# Tuning a nanobody against a bacterial Nudix hydrolase domain-containing protein

Target protein: MSESLYTHAGGIVIRFEDKRPQYLLVRSSTDMSCWIFPKGHIKPGESPEMAALREVREETGIIAEILSILCESNFAKETERVRVLYFVMRYRESGDALEDREVKWCGYEEAIATLSFDDAREILRKANAFFRSSL

Starting nanobody (VHH): EVQLVESGGGTVQPGGSLRLSCEVSGTGFRPFYMGWDRQAPGKQRELVATIFQESITTYADSVKGRFAISRDKDKNTVYLEMNNLKPEDTAVYYCDVLAIDLVLEEYDESWGQGTQVTVSS

Computed backbone of the complex, before any changes:
Amino acid sequence: MSESLYTHAGGIVIRFEDKRPQYLLVRSSTDMSCWIFPKGHIKPGESPEMAALREVREETGIIAEILSILCESNFAKETERVRVLYFVMRYRESGDALEDREVKWCGYEEAIATLSFDDAREILRKANAFFRSSL
Amino acid sequence: EVQLVESGGGTVQPGGSLRLSCEVSGTGFRPFYMGWDRQAPGKQRELVATIFQESITTYADSVKGRFAISRDKDKNTVYLEMNNLKPEDTAVYYCDVLAIDLVLEEYDESWGQGTQVTVSS
């Protein structure tokens, strides 16, 4: 079994408003009191890139463009190992969501306060710093 | 604010070549994403080619092998070399730039005014 195999893929979708980044958050489908990044299972025959874009579109209605791989997040959930590959994405346009989940766009400070889990907050910190590391 | 100066459009015959340029300026801003969109009459605007940071490039399937994007870091200029042009490449091409001012922690999202590329006999 390859350690690089991912079960899930997700997106840190960024748009810019008033010269500041805003991040796309969505309610968790398993605990609607929680805010998370959009993510979901990679389907058979689907690349992680395709899965991330599809899950972002289906869960939020947002059509995005992948800029880069960002990081992975691994954890156990019940009897399953969950290995998520996250991508930094640029907002392009809004379309129709397939799921009825609450979404919101948050500036960095609001997103830090809104996200429900420490590992998601660490992922956000990496995304926020992402463009500075390339310079 | 970031300022963009586009050039290189024009009319060519099928099979011809053009090179688009977009020079990016702005005190304190550093481009980290540069690229080209295009929009033909009555069509949706589509992504053509991008260069992220200094080396990560993407291309629309319709242009792979024919178009090449590159950047000159010293001049903050992005180029689109368009070869073997086809009538379906006829469109207005827009420079697309994201830049950051690290001191102010401000982002600038800029689009060029557009330059016409026409491929006709």

The site on this Nudix protein combines hydrophobic side chains (Phe16, Leu67, Phe130, Phe131, Leu135) with basic ones (Lys19, Arg20, Arg90, Arg92, Arg132) and the acidic Glu65. All structures and outcomes here are computed predictions, plausible but untested by experiment.

Numbering runs sequentially along each chain, without an antibody scheme, and residues below belong to the nanobody unless marked as the target's. Each mutant is built on and compared with the current lead, initially the starting nanobody.

## CDR2 and its neighbouring loops

Q: Does F52L/L98Y make the nanobody a weaker binder?

A: Yes, a far weaker one in the prediction. In the current lead, Phe52 of CDR2 rests against target Leu67, Ser68, Phe130 and Phe131, while Leu98 of CDR3 meets target Phe16 and Arg90. The mutant cannot be placed reliably, so neither mutation can be singled out.

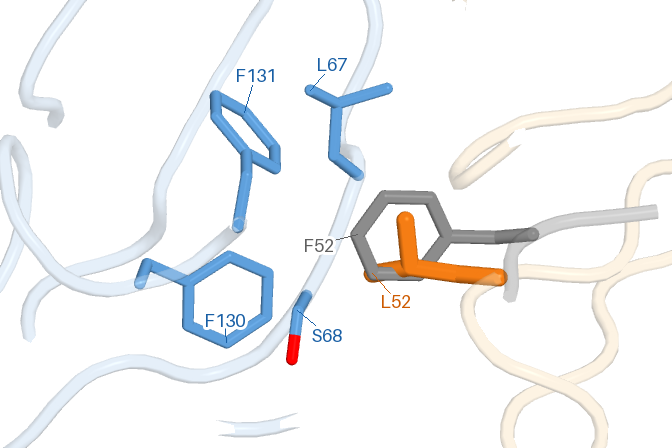
F52L beside target Leu67, Ser68, Phe130 and Phe131, with the old side chain gray, the new one orange and target residues blue. These views use one predicted model apiece and draw its polar contacts as dashes; a bond that most other predictions lack is treated as absent in the text.

Q: Does L98Y/L102S/L104S tend to improve or spoil binding?

A: It spoils predicted binding badly, leaving no dependable pose. The serines remove hydrophobic surface from Leu102, which lies against target Arg132 and Leu135, and Leu104, which grazes target Arg20. Tyr98 features in both setbacks, suggesting that its ring fits poorly, though it is never tested alone.

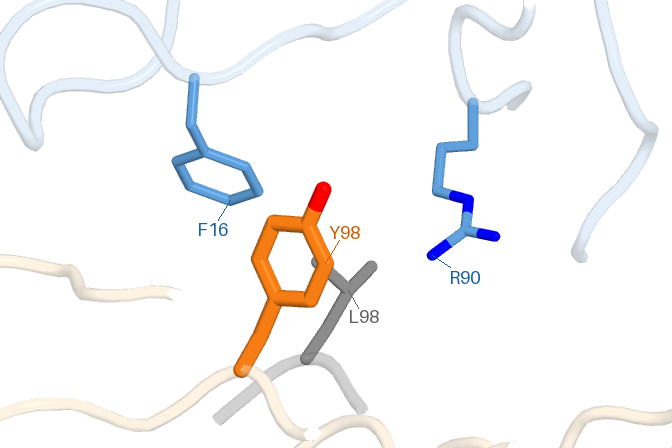
L98Y with target Phe16 and Arg90.

Q: If F29Y/T58R is made, does binding suffer?

A: No, it is predicted to improve, and this mutant becomes the current lead. Neither original residue has a steady target contact. Arg58 in CDR2 now lies against target Ile66 and hydrogen-bonds to its backbone, while Tyr29 in CDR1 only brushes target Lys19. Arginine's longer reach is a plausible explanation, but the two mutations are not separated.

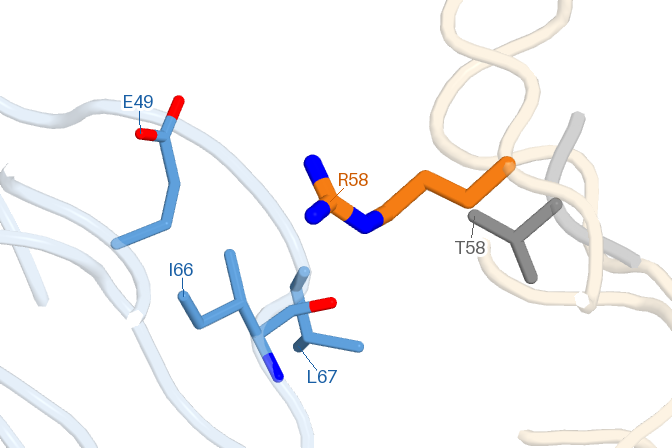
T58R with target Glu49, Ile66 and Leu67.

## CDR3 along target Phe16 and Lys19

Q: Is I100P/L102F/Y107W worse at binding than the current lead?

A: Yes, far worse as modelled. Trp107 keeps tyrosine's contacts with target Phe16 and Phe131 and the backbone hydrogen bond to target Lys19, but stops packing against that lysine and target Pro21. The lysine's salt bridge moves from Glu106 to Asp108. Phe102 meets target Leu135 as leucine does, and position 100 still has no steady contact. Proline may distort the loop, but the contacts do not settle the cause.

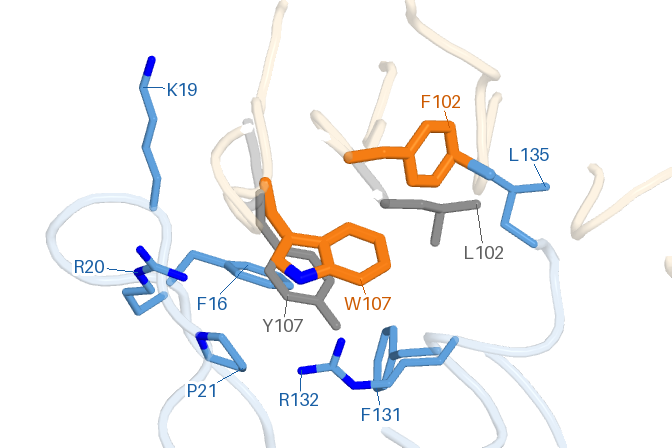
Y107W and L102F with target Phe16, Lys19, Pro21, Phe131 and Leu135.

Q: Which word fits the binding of Y33V/Y107H, stronger or weaker?

A: Weaker, by a wide predicted margin, with no trustworthy pose. Tyr33 in CDR1 hydrogen-bonds to target Glu65 and Arg90 and leans on target Leu67; valine has neither its reach nor its hydroxyl. Histidine at 107 offers a smaller, more polar ring to the target's phenylalanines. Either loss could matter.

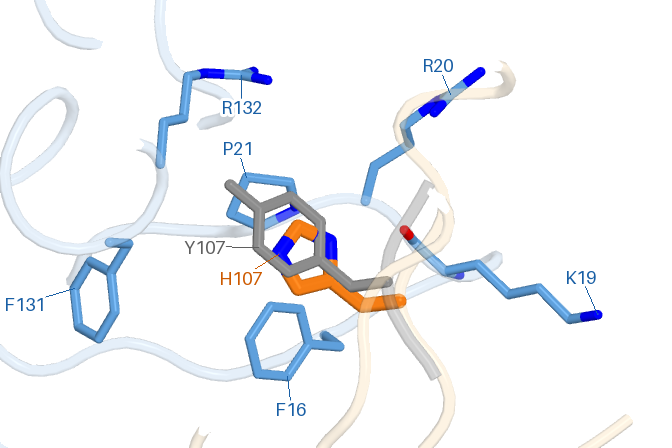
Y107H with target Phe16, Lys19, Pro21 and Phe131.

Q: Does L98D/E105D make this a weaker binder?

A: Not weaker, just about equivalent in the prediction, so the current lead stays. Asp98 still touches target Phe16 and forms a salt bridge with target Arg90, but Glu109 loses its own bridge to that arginine. Asp105 keeps the bridge to target Arg132 and adds one to target Arg20. The gains and losses appear to cancel.

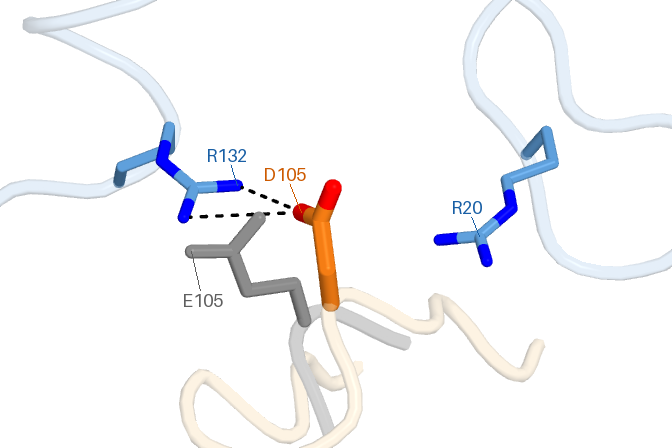
E105D with target Arg20 and Arg132.

## The target's C-terminal end and its strands

Q: Does F52V/Q53K/L102G improve or spoil binding?

A: It improves predicted binding, and all three mutations are carried forward. Val52 retains target Leu67 and Phe130 while giving up target Ser68 and Phe131. Lys53 preserves glutamine's packing and hydrogen bond to the backbone of target Phe130, and adds a hydrogen bond to target Ser133. Gly102 all but releases target Leu135. Large side chains therefore seem dispensable at 52 and 102, although no single mutation can claim the gain.

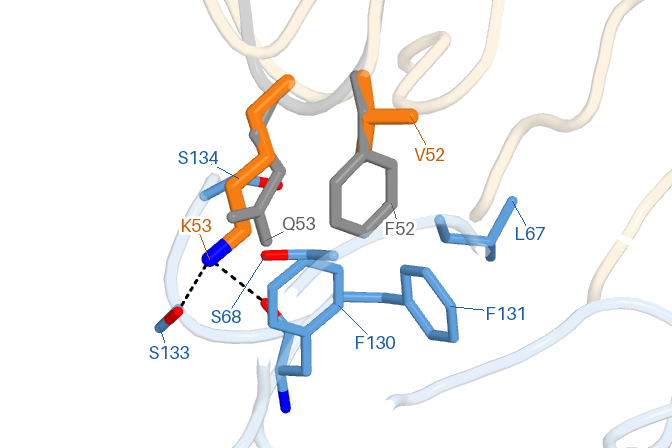
F52V and Q53K with target Leu67, Ser68, Phe130, Phe131 and Ser133.

Q: Would binding suffer with Y33H/L98E/E106S?

A: Yes, predicted binding suffers greatly. His33 holds target Glu65 and Leu67 but loses target Arg90, and Ser106 scarcely reaches target Lys19. Glu98 trades leucine's packing for salt bridges to target Arg90 and Arg92, while the nanobody shifts and Asp96 and Asp37 each lose a bridge to those arginines. The new acid may be competing for partners already taken.

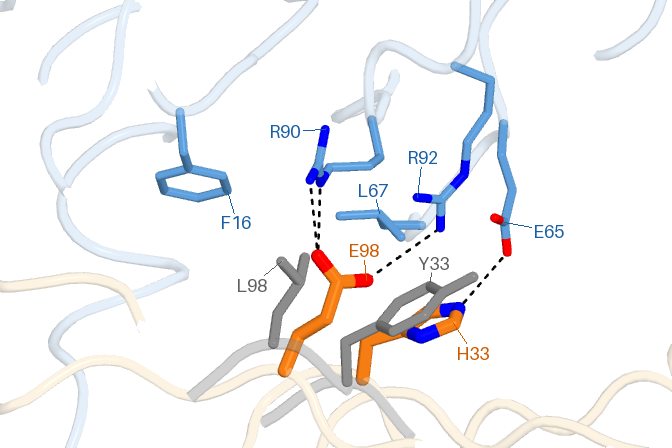
Y33H and L98E with target Phe16, Glu65, Leu67, Arg90 and Arg92.

Q: Does Y33D/E106P bind worse than the current lead?

A: Yes, far worse by prediction, and no reliable pose emerges. Aspartate removes the Tyr33 ring and would put negative charge near target Glu65. Proline replaces a glutamate that rests on target Lys19 and could also strain CDR3.

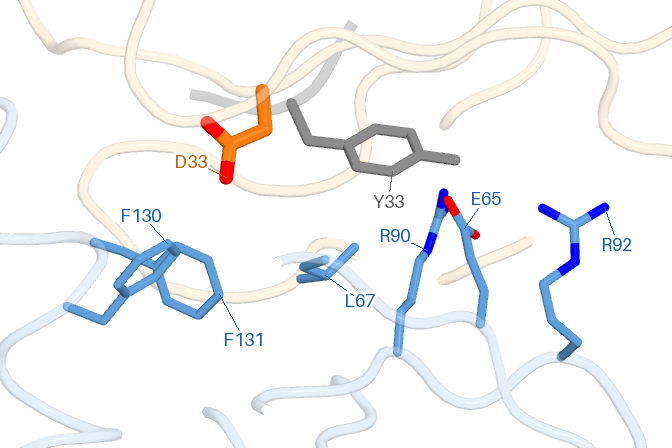
Y33D, laid onto the earlier design's pose, with target Glu65, Leu67, Arg90 and Arg92.

## Around the target's arginines

Q: Stronger or weaker: which describes Y29K/E105N/Y107F?

A: Neither; computed binding is about equal, and the current lead stands. Phe107 keeps target Phe16, Pro21 and Phe131 and the backbone bond to target Lys19, so tyrosine's hydroxyl looks unnecessary. Asn105 replaces the salt bridge to target Arg132 with a hydrogen bond, and Lys29 brings a like charge near target Lys19. New contacts elsewhere, including Phe32 against target Phe130, may offset these costs.

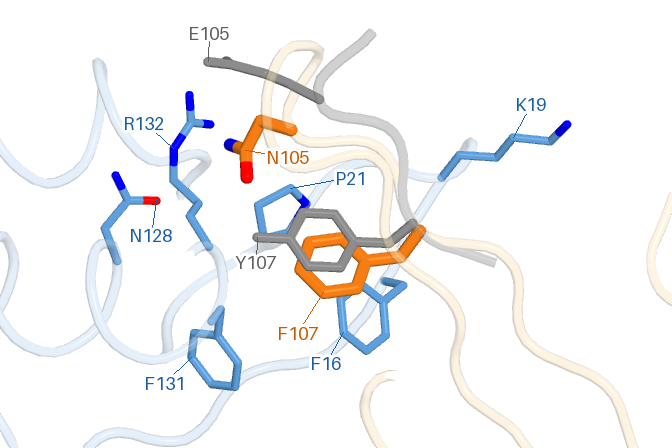
Y107F and E105N with target Phe16, Lys19, Pro21, Phe131 and Arg132.

Q: Might Y33M/E105G make the nanobody a weaker binder?

A: Yes, it is predicted to be weaker. Met33 loses tyrosine's hydrogen bonds and only skims target Leu67 and Arg90. Gly105 gives up the salt bridge to target Arg132 and the backbone hydrogen bond to target Arg20. Both parts of the interface thin out, so both may contribute.

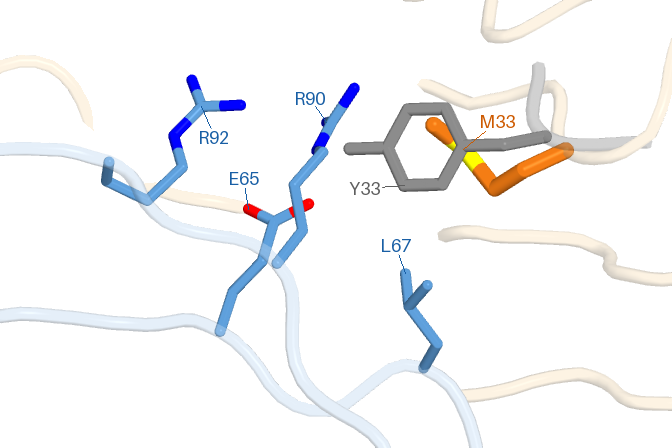
Y33M with target Glu65, Leu67, Arg90 and Arg92.

Q: Is R58Y/D96Y likely to improve binding or spoil it?

A: It spoils modelled binding severely. Tyr58 hardly meets target Ile66, where arginine packs. Asp96 in CDR3 pairs with both target Arg90 and Arg92, whereas neutral Tyr96 packs against and hydrogen-bonds to the first only. Tyr33 and Leu98 also lose contacts, consistent with a bulky ring disturbing this charged cluster.

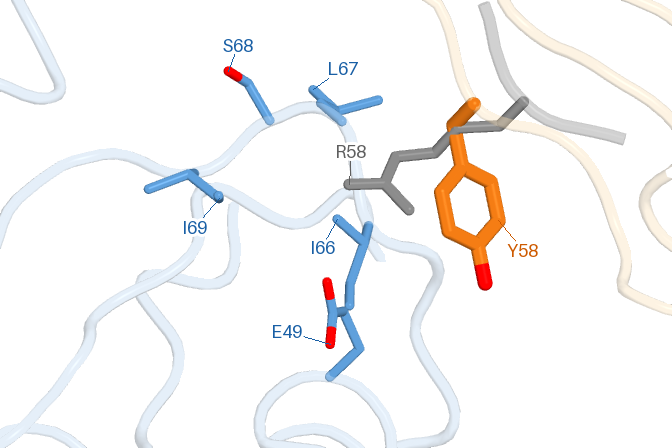
R58Y with target Glu49, Ile66, Leu67 and Ser68.

## The target's Lys19 loop and Glu65 strand

Q: If R58Y/Y107R is made, does binding suffer?

A: Yes, heavily, and the prediction finds no dependable placement. Arginine is again removed from beside target Ile66. Arg107 would replace an aromatic ring with positive charge next to target Lys19, probably a poor match.

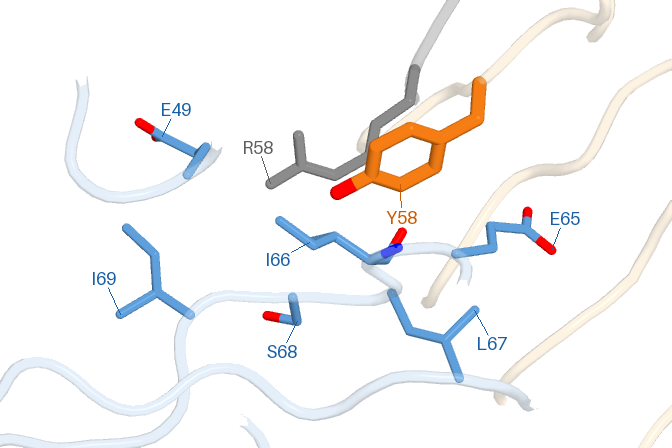
R58Y with target Glu49, Glu65, Ile66 and Leu67.

Q: Is T50D/Y107R a worse binder than the current lead?

A: Yes, far worse as computed, again without a credible pose. Thr50 in CDR2 lightly touches target Glu65, so aspartate there could be repelled. Arg107 is common to this mutant and the previous one, which strengthens the suspicion against it without isolating it.

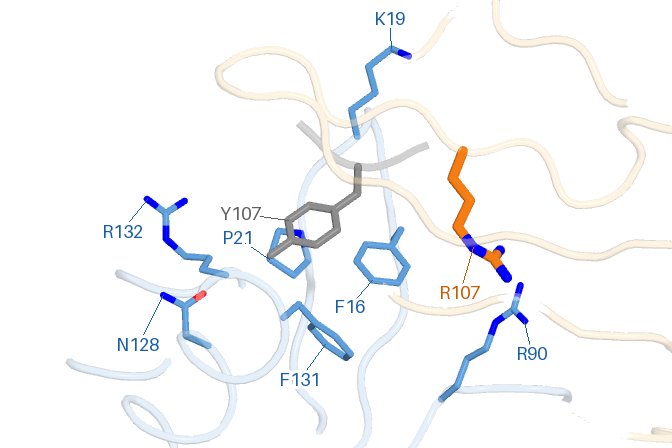
Y107R, laid onto the earlier design's pose, with target Phe16, Lys19, Pro21 and Phe131.

Q: Which word suits E106L/Y107W, stronger or weaker?

A: Stronger, in the prediction, and it becomes the current lead. Leu106 lies along target Lys19 and Arg20, where glutamate packs against the lysine alone. Trp107 keeps target Phe16 and Phe131 and the backbone bond, though it loses packing against target Lys19 and Pro21. Phe32 gains target Phe130, while Tyr33 loses its hydrogen bond to target Arg90. Tryptophan evidently can fit, so the earlier setback with Y107W probably reflects its companion mutations or background.

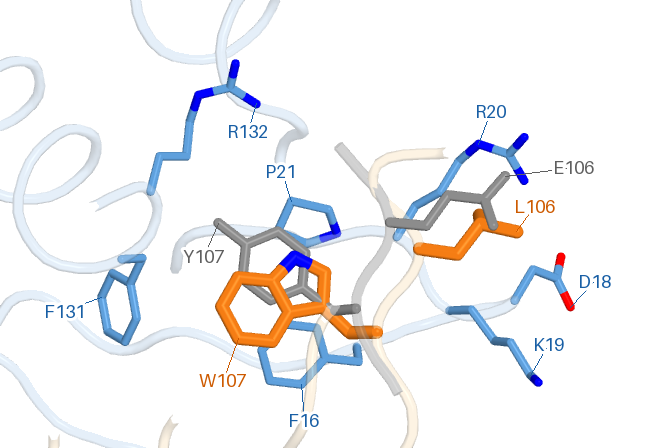
Y107W and E106L with target Phe16, Lys19, Arg20, Pro21 and Phe131.

## From target Leu135 back to the strands

Q: Does I100V/D101N weaken the binder?

A: No, predicted binding is about equivalent, and the mutations are not kept. Neither original CDR3 residue touches the target steadily. Val100 now rests on target Leu135 and Asn101 grazes it, while Val52 loses target Leu67, apparently an even exchange.

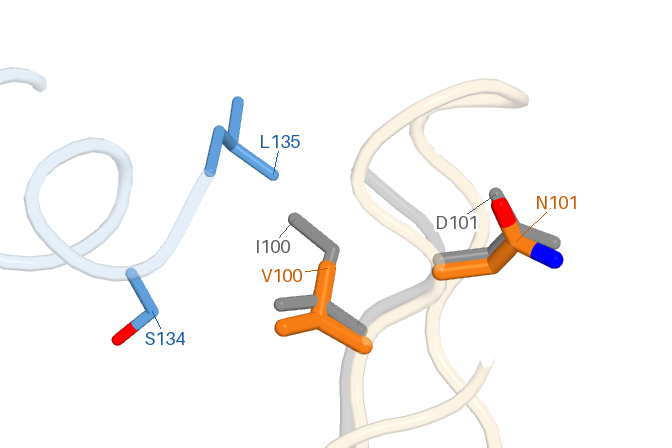
I100V and D101N with target Ser134 and Leu135.

Q: Does Y29G/F32Y/R58K tend to improve or spoil binding?

A: It spoils predicted binding badly, and the pose becomes uncertain. Tyr32 adds a hydroxyl where phenylalanine meets target Phe130 and Phe131. Lys58 may not reproduce arginine's hold on target Ile66, and Gly29 could loosen CDR1. These possibilities cannot be told apart.

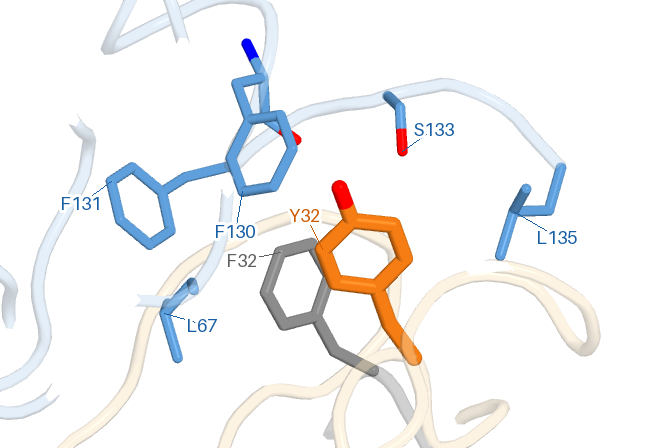
F32Y, laid onto the earlier design's pose, with target Leu67, Phe130 and Phe131.

Q: Would binding suffer with Y33M/D96S?

A: Yes, it is expected to suffer. Met33 retains target Arg90 but loses target Glu65 and Leu67. Ser96 has no steady contact, forfeiting aspartate's salt bridges to target Arg90 and Arg92. Val52 and Ile56 also lose packing, suggesting that the disturbance spreads into CDR2.

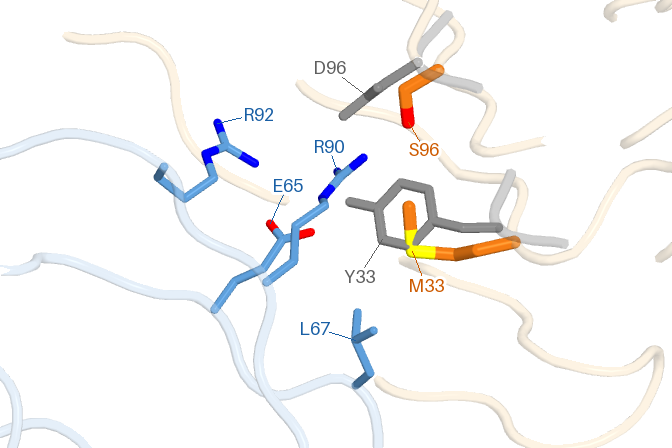
Y33M and D96S with target Glu65, Leu67, Arg90 and Arg92.

## The whole interface

The best design carries F29Y/F52V/Q53K/T58R/L102G/E106L/Y107W. It is predicted to bind far better than the starting nanobody, with a confidently modelled interface.

Final nanobody: EVQLVESGGGTVQPGGSLRLSCEVSGTGYRPFYMGWDRQAPGKQRELVATIVKESITRYADSVKGRFAISRDKDKNTVYLEMNNLKPEDTAVYYCDVLAIDGVLELWDESWGQGTQVTVSS

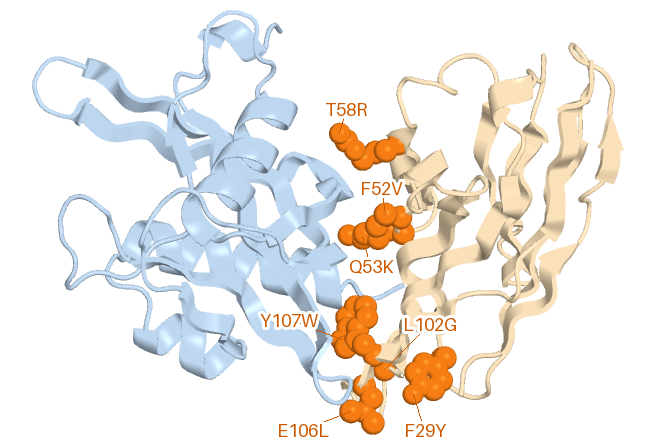
The final complex, with the target pale blue, the nanobody pale orange and the side chains that differ from the start as orange spheres.

The predictions favor a large aromatic residue at 107 (tyrosine, phenylalanine or tryptophan) against target Phe16 and Phe131, with its backbone bonded to target Lys19 and, in the best design, Leu106 alongside. They favor Tyr33 across target Glu65, Leu67 and Arg90, and Arg58 reaching target Ile66. Phe32, Val52 and Lys53 cover target Phe130. Acids answer the target's arginines, notably Asp96, supported by framework Asp37 and by Glu109, while position 105 accepts aspartate or asparagine as well as glutamate.

Because every mutant combines mutations, the cautions are inferences. The predictions disfavor replacing Tyr33 or Asp96, putting arginine or histidine at 107, placing tyrosine at 58 or 98, and introducing proline at 100 or 106. Extra acid at 98 brings no predicted gain, probably because the nearby target arginines already have partners.